# Side-chain changes in a minibinder against a bacterial host attachment protein

The target was a bacterial host attachment protein, or possibly one domain of it.

Target sequence: MVHHARLWIVIIDGEHVRFLMPQPHRRELHEISARTSPHAGVRSSALGTDRPGRSFESVGATRHAIEPKHDAHERAKAAFLRAVAEEINRAAAEGRFDHLVVVAPVDELPMLTEALSAQASARVVGRLGKDLVKVPIHALPDHLNEWL

Starting binder sequence: MSEEEKRERRRRILERFERRIGLRIRPFNFRVKNFGRAISSIFSKFKSGKISLEEFRERSNEAIANFADGKKLFEEEVLDEIEDAKELLEEVE

Computed backbone of the complex, before any changes:
């Protein structure tokens, strides 16, 4: 046995990412790296008070009261997903993996996959629309059976 | 080892080989689908005027190259499985 294809599993939401690979000949996973968005925990959920009174007061200026809150949250999430996609794209260009599985919440998965390079996209062998970022590594294989 | 034992062992080795080849085919099928999606996207963008003829050619060549890489990987993995099966069968002798 000379060489086997290298599988990367990337588990992400709008705030955290985990890079994993299976161990050879086992259903065990090894975490290559993990990081948290620089905007996690600092995002202003306090900016996003969605109280009825404030909503009514903002109806005449609807873009100002609602869109700034929504835009800031979505911009931070999109920026993090783009940064992760750039990391995946560099790893693909460097030949660090042969197959890629991407795991993200259903609403965020398209943002990640649309930012992948042609080279990285060609290597995607699975997409899973789940938020698994906080699942302990010992429990992850039960969610990933299709690719292990 | 009796001839009957050798026959049974060869059968198990060949069944294992068949199963392992199946496991290599699945990732390759995804590569074929990824290629089809890439080509469809490139054609759609060219038809709608979003990319030039030169960009159409460049992206198509890239998609073809990416698929060729996947085909080469698949061929290498199959050859590895063949060599493994050969080594196991030789041990029965």
């Amino acid at each position: 046995m000379v060489h086997h294809a290298r599988l990367w599993i990337v588990i992400i939401d709008g705030e955290h990412v985990r890079f994993l690979m299976p161990q050879p000949h086992r259903r065990e996973l090894h975490e290559i790296s993990a990081r948290t968005s620089p905007h996690a925990g600092v995002r202003s959920s306090a900016l996003g008070t969605d109280r009825p009174g404030r909503s009514f007061e903002s109806v005449g200026a609807t873009r100002h009261a609602i869109e700034p809150k929504h835009d800031a949250h979505e911009r931070a999430k999109a920026a993090f997903l783009r940064a992760v996609a750039e990391e995946i794209n560099r790893a693909a260009a460097e030949g660090r993996f042969d197959h890629l599985v991407v795991v993200a919440p259903v609403d965020e998965l398209p943002m990640l996959t649309e930012a992948l390079s042609a080279q990285a996209s060609a290597r995607v062998v699975g997409r899973l629309g789940k938020d698994l970022v906080k699942v302990p590594i010992h429990a992850l294989p039960d969610h990933l059976n299709e690719w292990l | 080892m009796s001839e009957e034992e050798k026959r049974e062992r060869r059968r198990r080795i060949l069944e294992r080989f068949e199963r392992r080849i199946g496991l290599r085919i699945r990732p390759f099928n995804f590569r074929v689908k990824n290629f089809g999606r890439a080509i469809s996207s490139i054609f759609s963008k060219f038809k709608s005027g979003k990319i030039s003829l030169e960009e159409f050619r460049e992206r198509s060549n890239e998609a073809i190259a990416n698929f060729a890489d996947g085909k080469k990987l698949f061929e290498e993995e199959v050859l590895d499985e063949i060599e493994d099966a050969k080594e196991l069968l030789e041990e029965v002798e």

The site included the target's N-terminal loop, Asp98 and His99, and a stretch running from a helix at Ala118 through a loop to a strand at Arg127. The 93-residue binder met it with two helices. All structures and outcomes described here are unverified computational predictions, not measurements. Each variant was made from, and compared with, the best design up to that point, called the working design.

## R16E + F30A + R31S

In the binder's first helix, Arg16 had no steady target contact and Phe30 packed on target Val125. Arg31 hydrogen-bonded to the backbone of target Asp98 and lay against target Arg123.

In this binder, the three changes boosted predicted binding, and all were carried forward. Ala30 still touched Val125, Ser31 only grazed target Ala122, and Glu16 made no steady contact. Relief of repulsion between the two arginines, or a better fit at position 30, may have outweighed the lost hydrogen bond, but neither was tested alone.

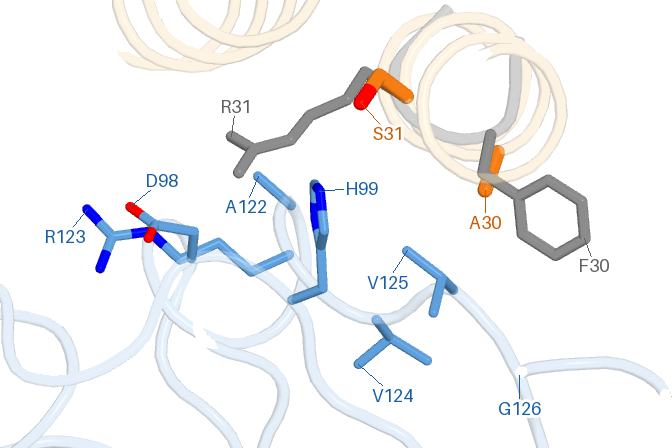
R31S and F30A near target Asp98, Arg123 and Val125, with old side chains in gray, new ones in orange and target residues in blue. Only one of the repeated predictions is pictured each time, with dashes for its possible hydrogen bonds; the text counts only contacts that most of the models share.

## E62S

Glu62, in the binder's second helix, packed on target Ala118. In the modelled complex, the E62S variant bound less favorably than the working design and was dropped. Ser62 made no steady contact, probably because it was too short to cover Ala118 as the methylene groups of glutamate had.

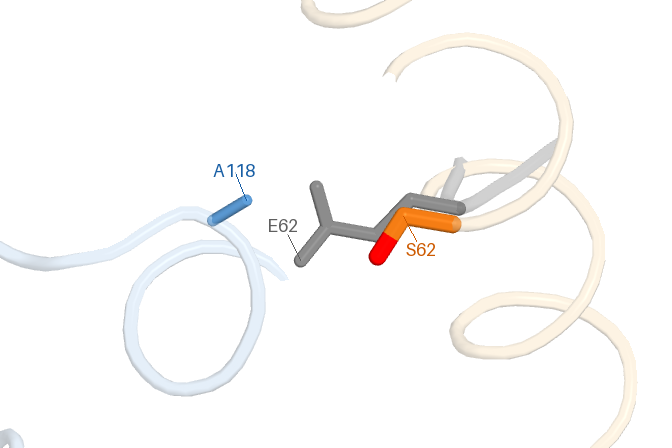
E62S beside target Ala118.

## A30V + E76R + D80A

Binder Ala30 touched target Val125. In the second helix, Glu76 brushed target His3 and Asp80 packed on target Val2.

With these changes, predicted affinity worsened sharply. Val30 still met Val125, but Arg76 had no steady contact and Ala80 only grazed His3. A weaker hold on the N-terminal loop could have contributed, as could β-branched valine, which suits helices less well than alanine.

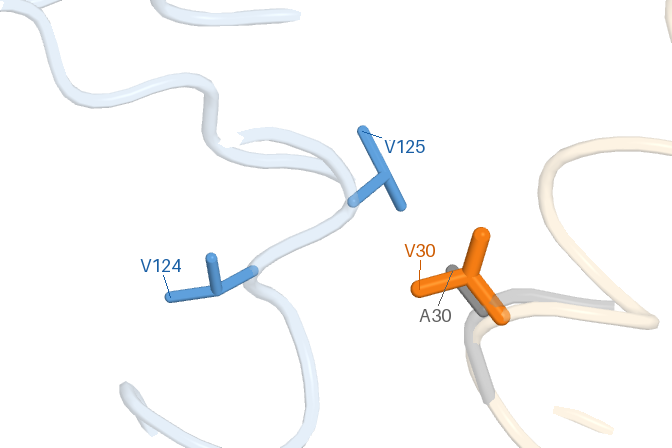
A30V beside target Val124 and Val125.

## F43V + E76D + E77D

Binder Phe43 had no steady target contact, and Glu76 lightly touched target His3. Glu77 packed on target Ala5 and hydrogen-bonded to its backbone.

Together, the changes reduced predicted binding. Val43 and Asp76 made no steady contact, Asp77 only skimmed His3 and Ala5, and binder Leu73 lost its packing on Ala5. Aspartate keeps glutamate's charge but is one carbon shorter, so lost reach was a plausible cause, although an effect of F43V on the fold could not be excluded.

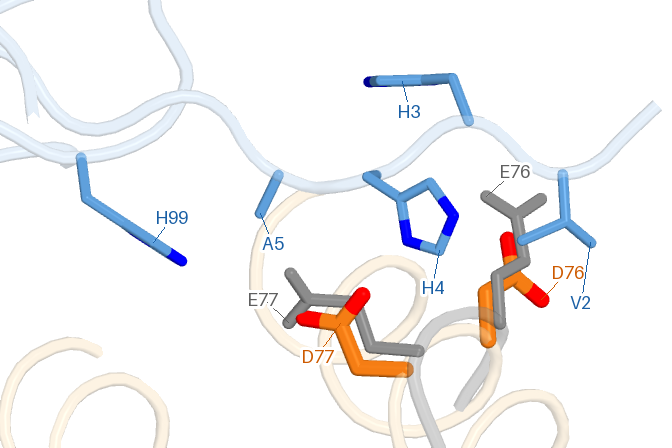
E77D and E76D near target His3, His4 and Ala5.

## A30P

Binder Ala30 rested against target Val125 from within the first helix. The A30P variant was modelled to bind far less favorably than the working design.

Pro30 kept that contact, and binder Pro27 also reached Val125, so the contacts did not explain the loss. Proline lacks the backbone NH needed for helical hydrogen bonding and may have strained this part of the helix.

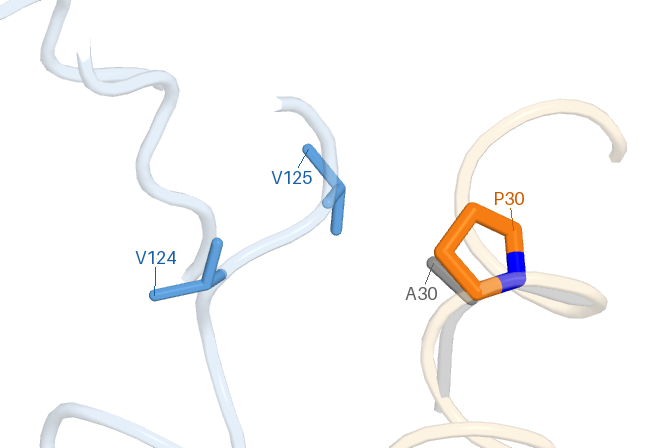
A30P beside target Val124 and Val125.

## R37D + L73K + D80Y

Binder Arg37 sat near the like-charged target Arg127. Leu73 packed on target His3, Ala5 and Asp98, and Asp80 on target Val2.

Computed affinity worsened for this combination. Asp37 formed no steady contact, so reversing the charge produced no salt bridge with Arg127. Lys73 retained only Asp98, and Tyr80 packed on target His4. Losing leucine's nonpolar cover over the N-terminal loop may have mattered, but the changes were not separated.

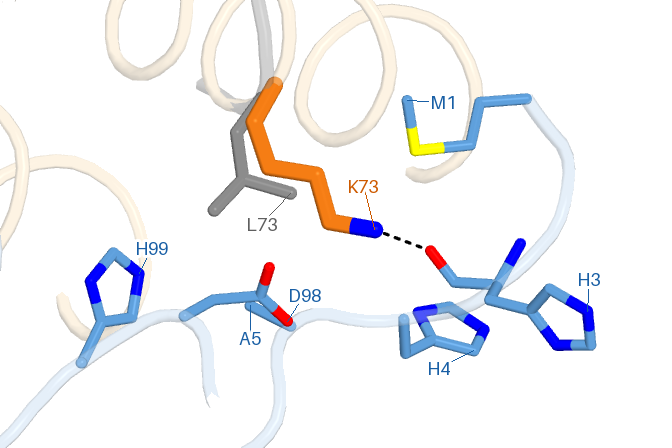
L73K near target His3, Ala5 and Asp98.

## A30Y

Binder Ala30 met target Val125 with just a methyl group. In this binder, A30Y greatly reduced predicted binding.

Tyr30 packed on target Val125 and Gly126, and binder Arg26 gained a contact with target Glu146, so added contacts were no guide to the outcome. The ring may have been too bulky to let the helix sit well, which would also fit the earlier gain when Phe30 was among the residues replaced.

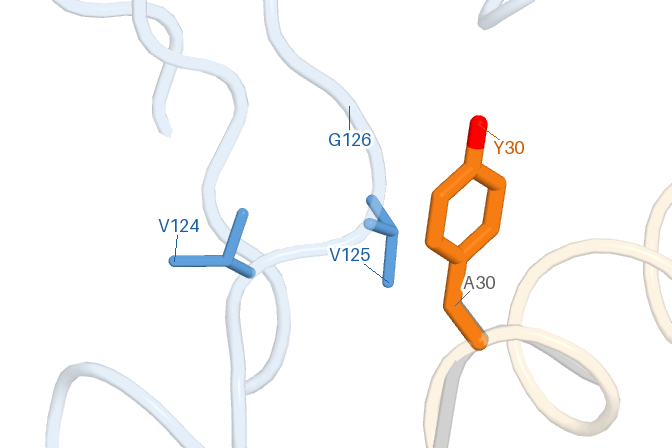
A30Y near target Val124, Val125 and Gly126.

## E77R

Binder Glu77 lay against target Ala5 and accepted a hydrogen bond from its backbone. The E77R variant was predicted to bind much less favorably than the working design.

No reliable binding arrangement emerged, so new contacts could not be assigned. A long, positively charged side chain may have been hard to accommodate beside a loop rich in histidine and leading into target Arg6.

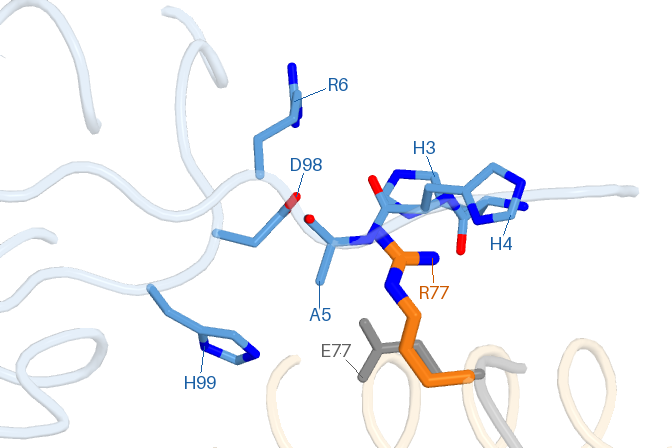
E77R, with the variant laid onto the earlier design's pose, near target His3, Ala5 and Arg6.

## N34I + E62Y

Binder Asn34 hydrogen-bonded to the backbone of target Ser121, Ala122 and Val124 and packed on Ala122. Glu62 rested on target Ala118.

Predicted affinity fell steeply with this pair, and the model could not place the binder with confidence. Isoleucine's side chain cannot form hydrogen bonds and would probably have left those backbone groups unsatisfied. The bulk of Tyr62 could also have been responsible.

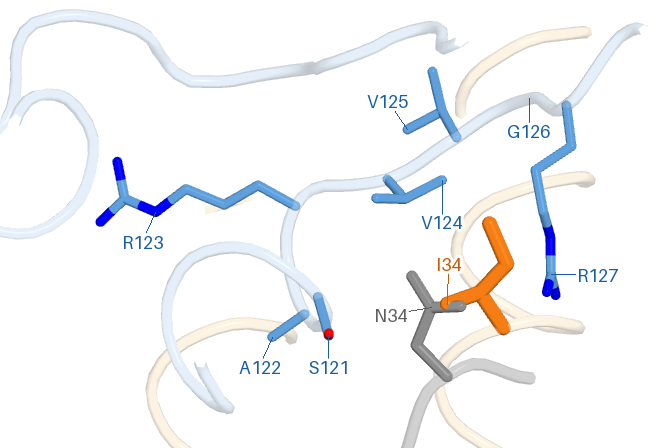
N34I near target Ser121, Ala122 and Val124.

## E77L

Binder Glu77 provided both packing and a backbone hydrogen bond at target Ala5. Here, E77L strengthened predicted binding, and the variant became the working design.

Leu77 packed on target His3, while the hydrogen bond and binder Leu73's contact with Ala5 were lost. That hydrogen bond was therefore dispensable in the model. A medium-sized nonpolar side chain probably covered the loop without the cost of partly burying a charge, consistent with the poorer variants carrying Asp77 or Arg77.

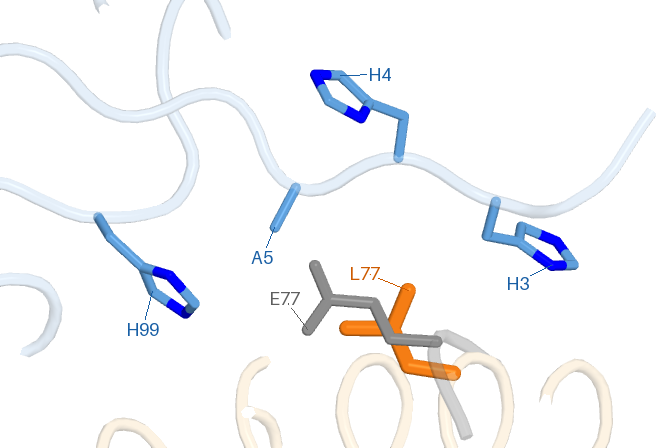
E77L near target His3 and Ala5.

## E62Q + L73M + D80E

Binder Glu62 packed on target Ala118, and Leu73 on target Asp98. Asp80 now packed on target Val2 and hydrogen-bonded to both the backbone and side chain of target His3.

In the model, this variant bound far less favorably than the working design and had no dependable docked position. Each change was chemically conservative. The longer Glu80 may have disturbed the geometry at His3, but no single cause could be identified.

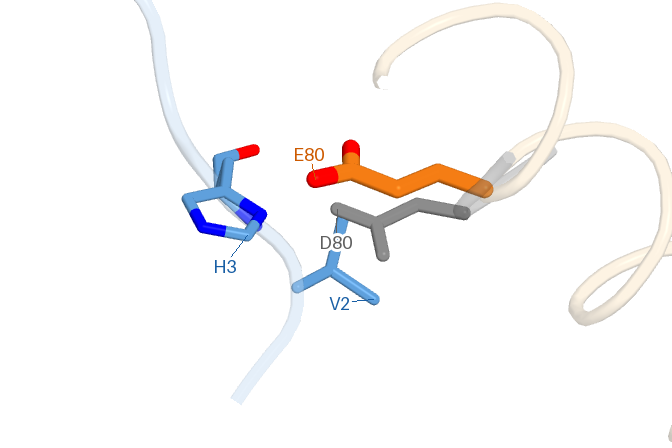
D80E, with the variant laid onto the earlier design's pose, near target Val2 and His3.

## E76Q + L77N

Binder Glu76 and Leu77 both packed on target His3. After these changes, expected affinity worsened.

Gln76 only brushed His3, and Asn77 made glancing contact with His3 and target Ala5. Asparagine is close to leucine in shape but polar, so the result fitted a preference for nonpolar packing at position 77, though E76Q may have shared in the loss.

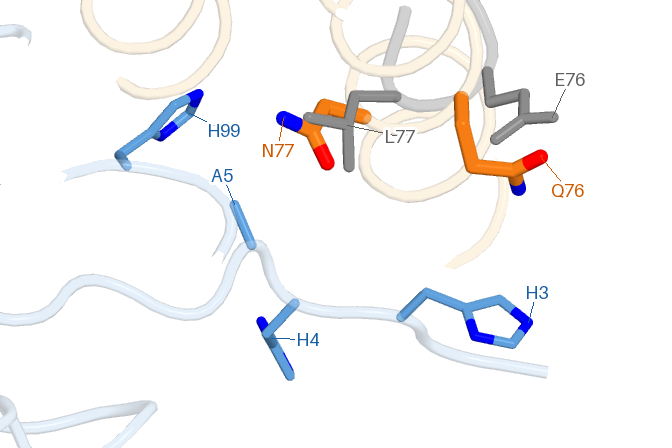
L77N and E76Q near target His3 and Ala5.

## P27Y + L88Q

Pro27, in the binder's first helix, packed on target His99, while Leu88 in the second had no steady target contact. The pair boosted predicted binding, and both changes were kept.

Tyr27 packed on target His99, Val125 and Trp147 and hydrogen-bonded to the Trp147 backbone. Elsewhere, binder Arg19 gained a hydrogen bond to the backbone of target Leu148, Leu23 packed on Trp147, and Leu77 reached target Ala5. Tyrosine probably helped by bridging to the target's C-terminal tail, and removing proline may have steadied the helix. Gln88 made no steady contact, but an indirect contribution remained possible.

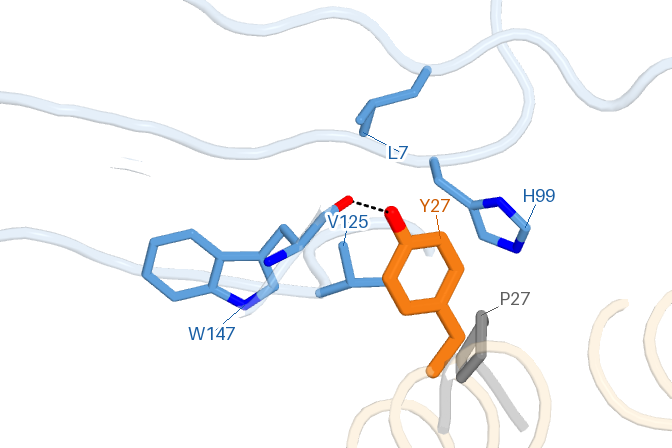
P27Y among target Leu7, His99, Val125 and Trp147.

## L23F + A30K + D84P

Binder Leu23 packed on target Trp147 and Ala30 on target Val125, while Asp84 had no steady contact at this stage. The variant was computed to bind less favorably than the working design.

Phe23 and Lys30 kept the same partners, and Pro84 stayed clear of the target. However, binder Arg19 lost its hydrogen bond to target Leu148, and Arg26 its packing on target Glu146. The larger side chains may have eased the first helix away from the tail, or proline may have disturbed the second.

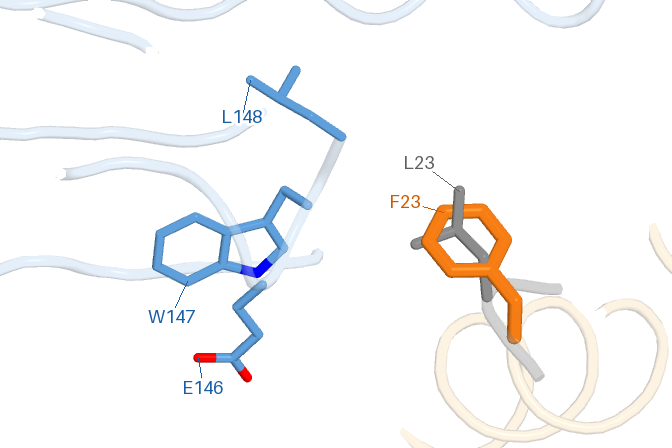
L23F near target Glu146, Trp147 and Leu148.

## R19H + D84Y + A85R

Binder Arg19 hydrogen-bonded to the backbone of target Leu148, whereas Asp84 and Ala85 lacked steady contacts. Predicted affinity was essentially maintained, and the working design was retained.

His19 preserved the hydrogen bond, Tyr84 packed on target His25, and Arg85 made no steady contact. Either hydrogen-bond donor appeared workable at position 19, and the added peripheral contact brought no evident net gain.

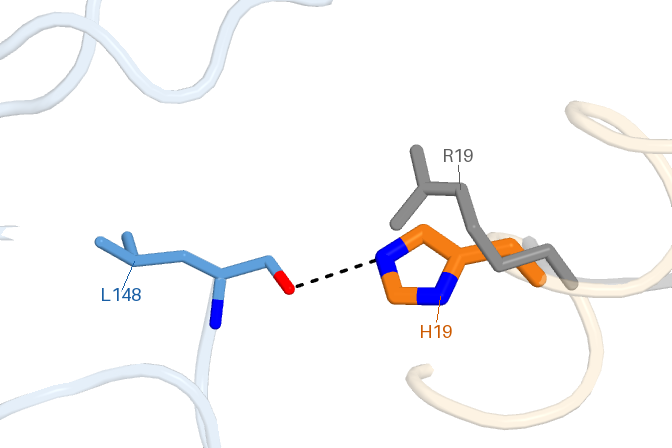
R19H beside target Leu148.

## Y27R + L73Y + D80P

Binder Tyr27 bridged target His99, Val125 and Trp147. Leu73 packed on target Asp98, and Asp80 hydrogen-bonded to the backbone of target His3.

These changes severely reduced predicted binding and left the binder's placement uncertain. Loss of the ring at position 27, added bulk at 73 and a helical proline at 80 were all plausible causes that could not be told apart.

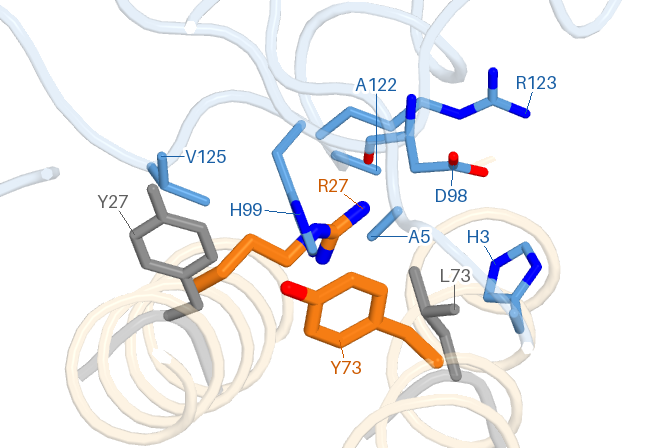
Y27R and L73Y, with the variant laid onto the earlier design's pose, near target Ala5, Asp98, His99 and Val125.

## The resulting design

The best design carried R16E + P27Y + F30A + R31S + E77L + L88Q. It was predicted to bind far more favorably than the starting binder, with a confidently modelled interface.

Final binder sequence: MSEEEKRERRRRILEEFERRIGLRIRYFNASVKNFGRAISSIFSKFKSGKISLEEFRERSNEAIANFADGKKLFEELVLDEIEDAKEQLEEVE

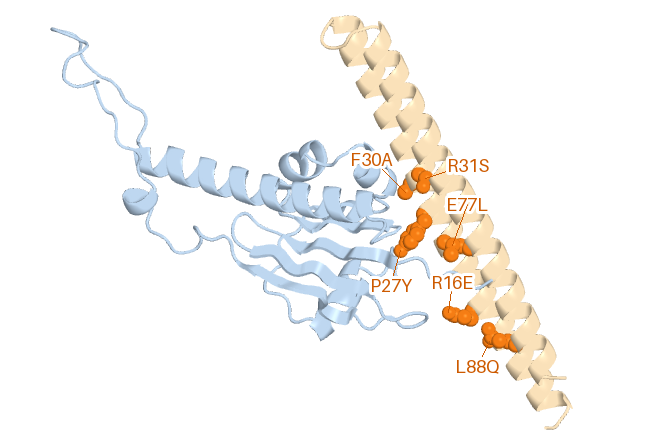
The whole final complex, with the target in pale blue, the binder in pale orange and side chains that differ from the start as orange spheres.

## What the predictions favored

On the binder's first helix, the predictions favored small Ala30 against target Val125 and aromatic Tyr27 reaching target His99, Val125 and Trp147. Binder Leu23, Arg26 and a hydrogen-bond donor at position 19 extended the interface along the target's C-terminal tail. Binder Asn34 and Asn66 supplied amide hydrogen bonds to the target backbone between Ala118 and Val124, although Asn66 was never varied.

On the second helix, they favored Glu62 for its reach to target Ala118, Leu73 against target Asp98, nonpolar Leu77 over target His3 and Ala5, and Asp80 for hydrogen bonding to His3. Support for Tyr27, Asn34, Leu73 and Asp80 rested on contacts and combined changes.

Single changes argued against proline or tyrosine at binder position 30, serine at 62 and arginine at 77. Combined changes also suggested avoiding a positive charge at 31 beside target Arg123, a nonpolar residue at 34, short polar residues at 77, and new prolines in either helix.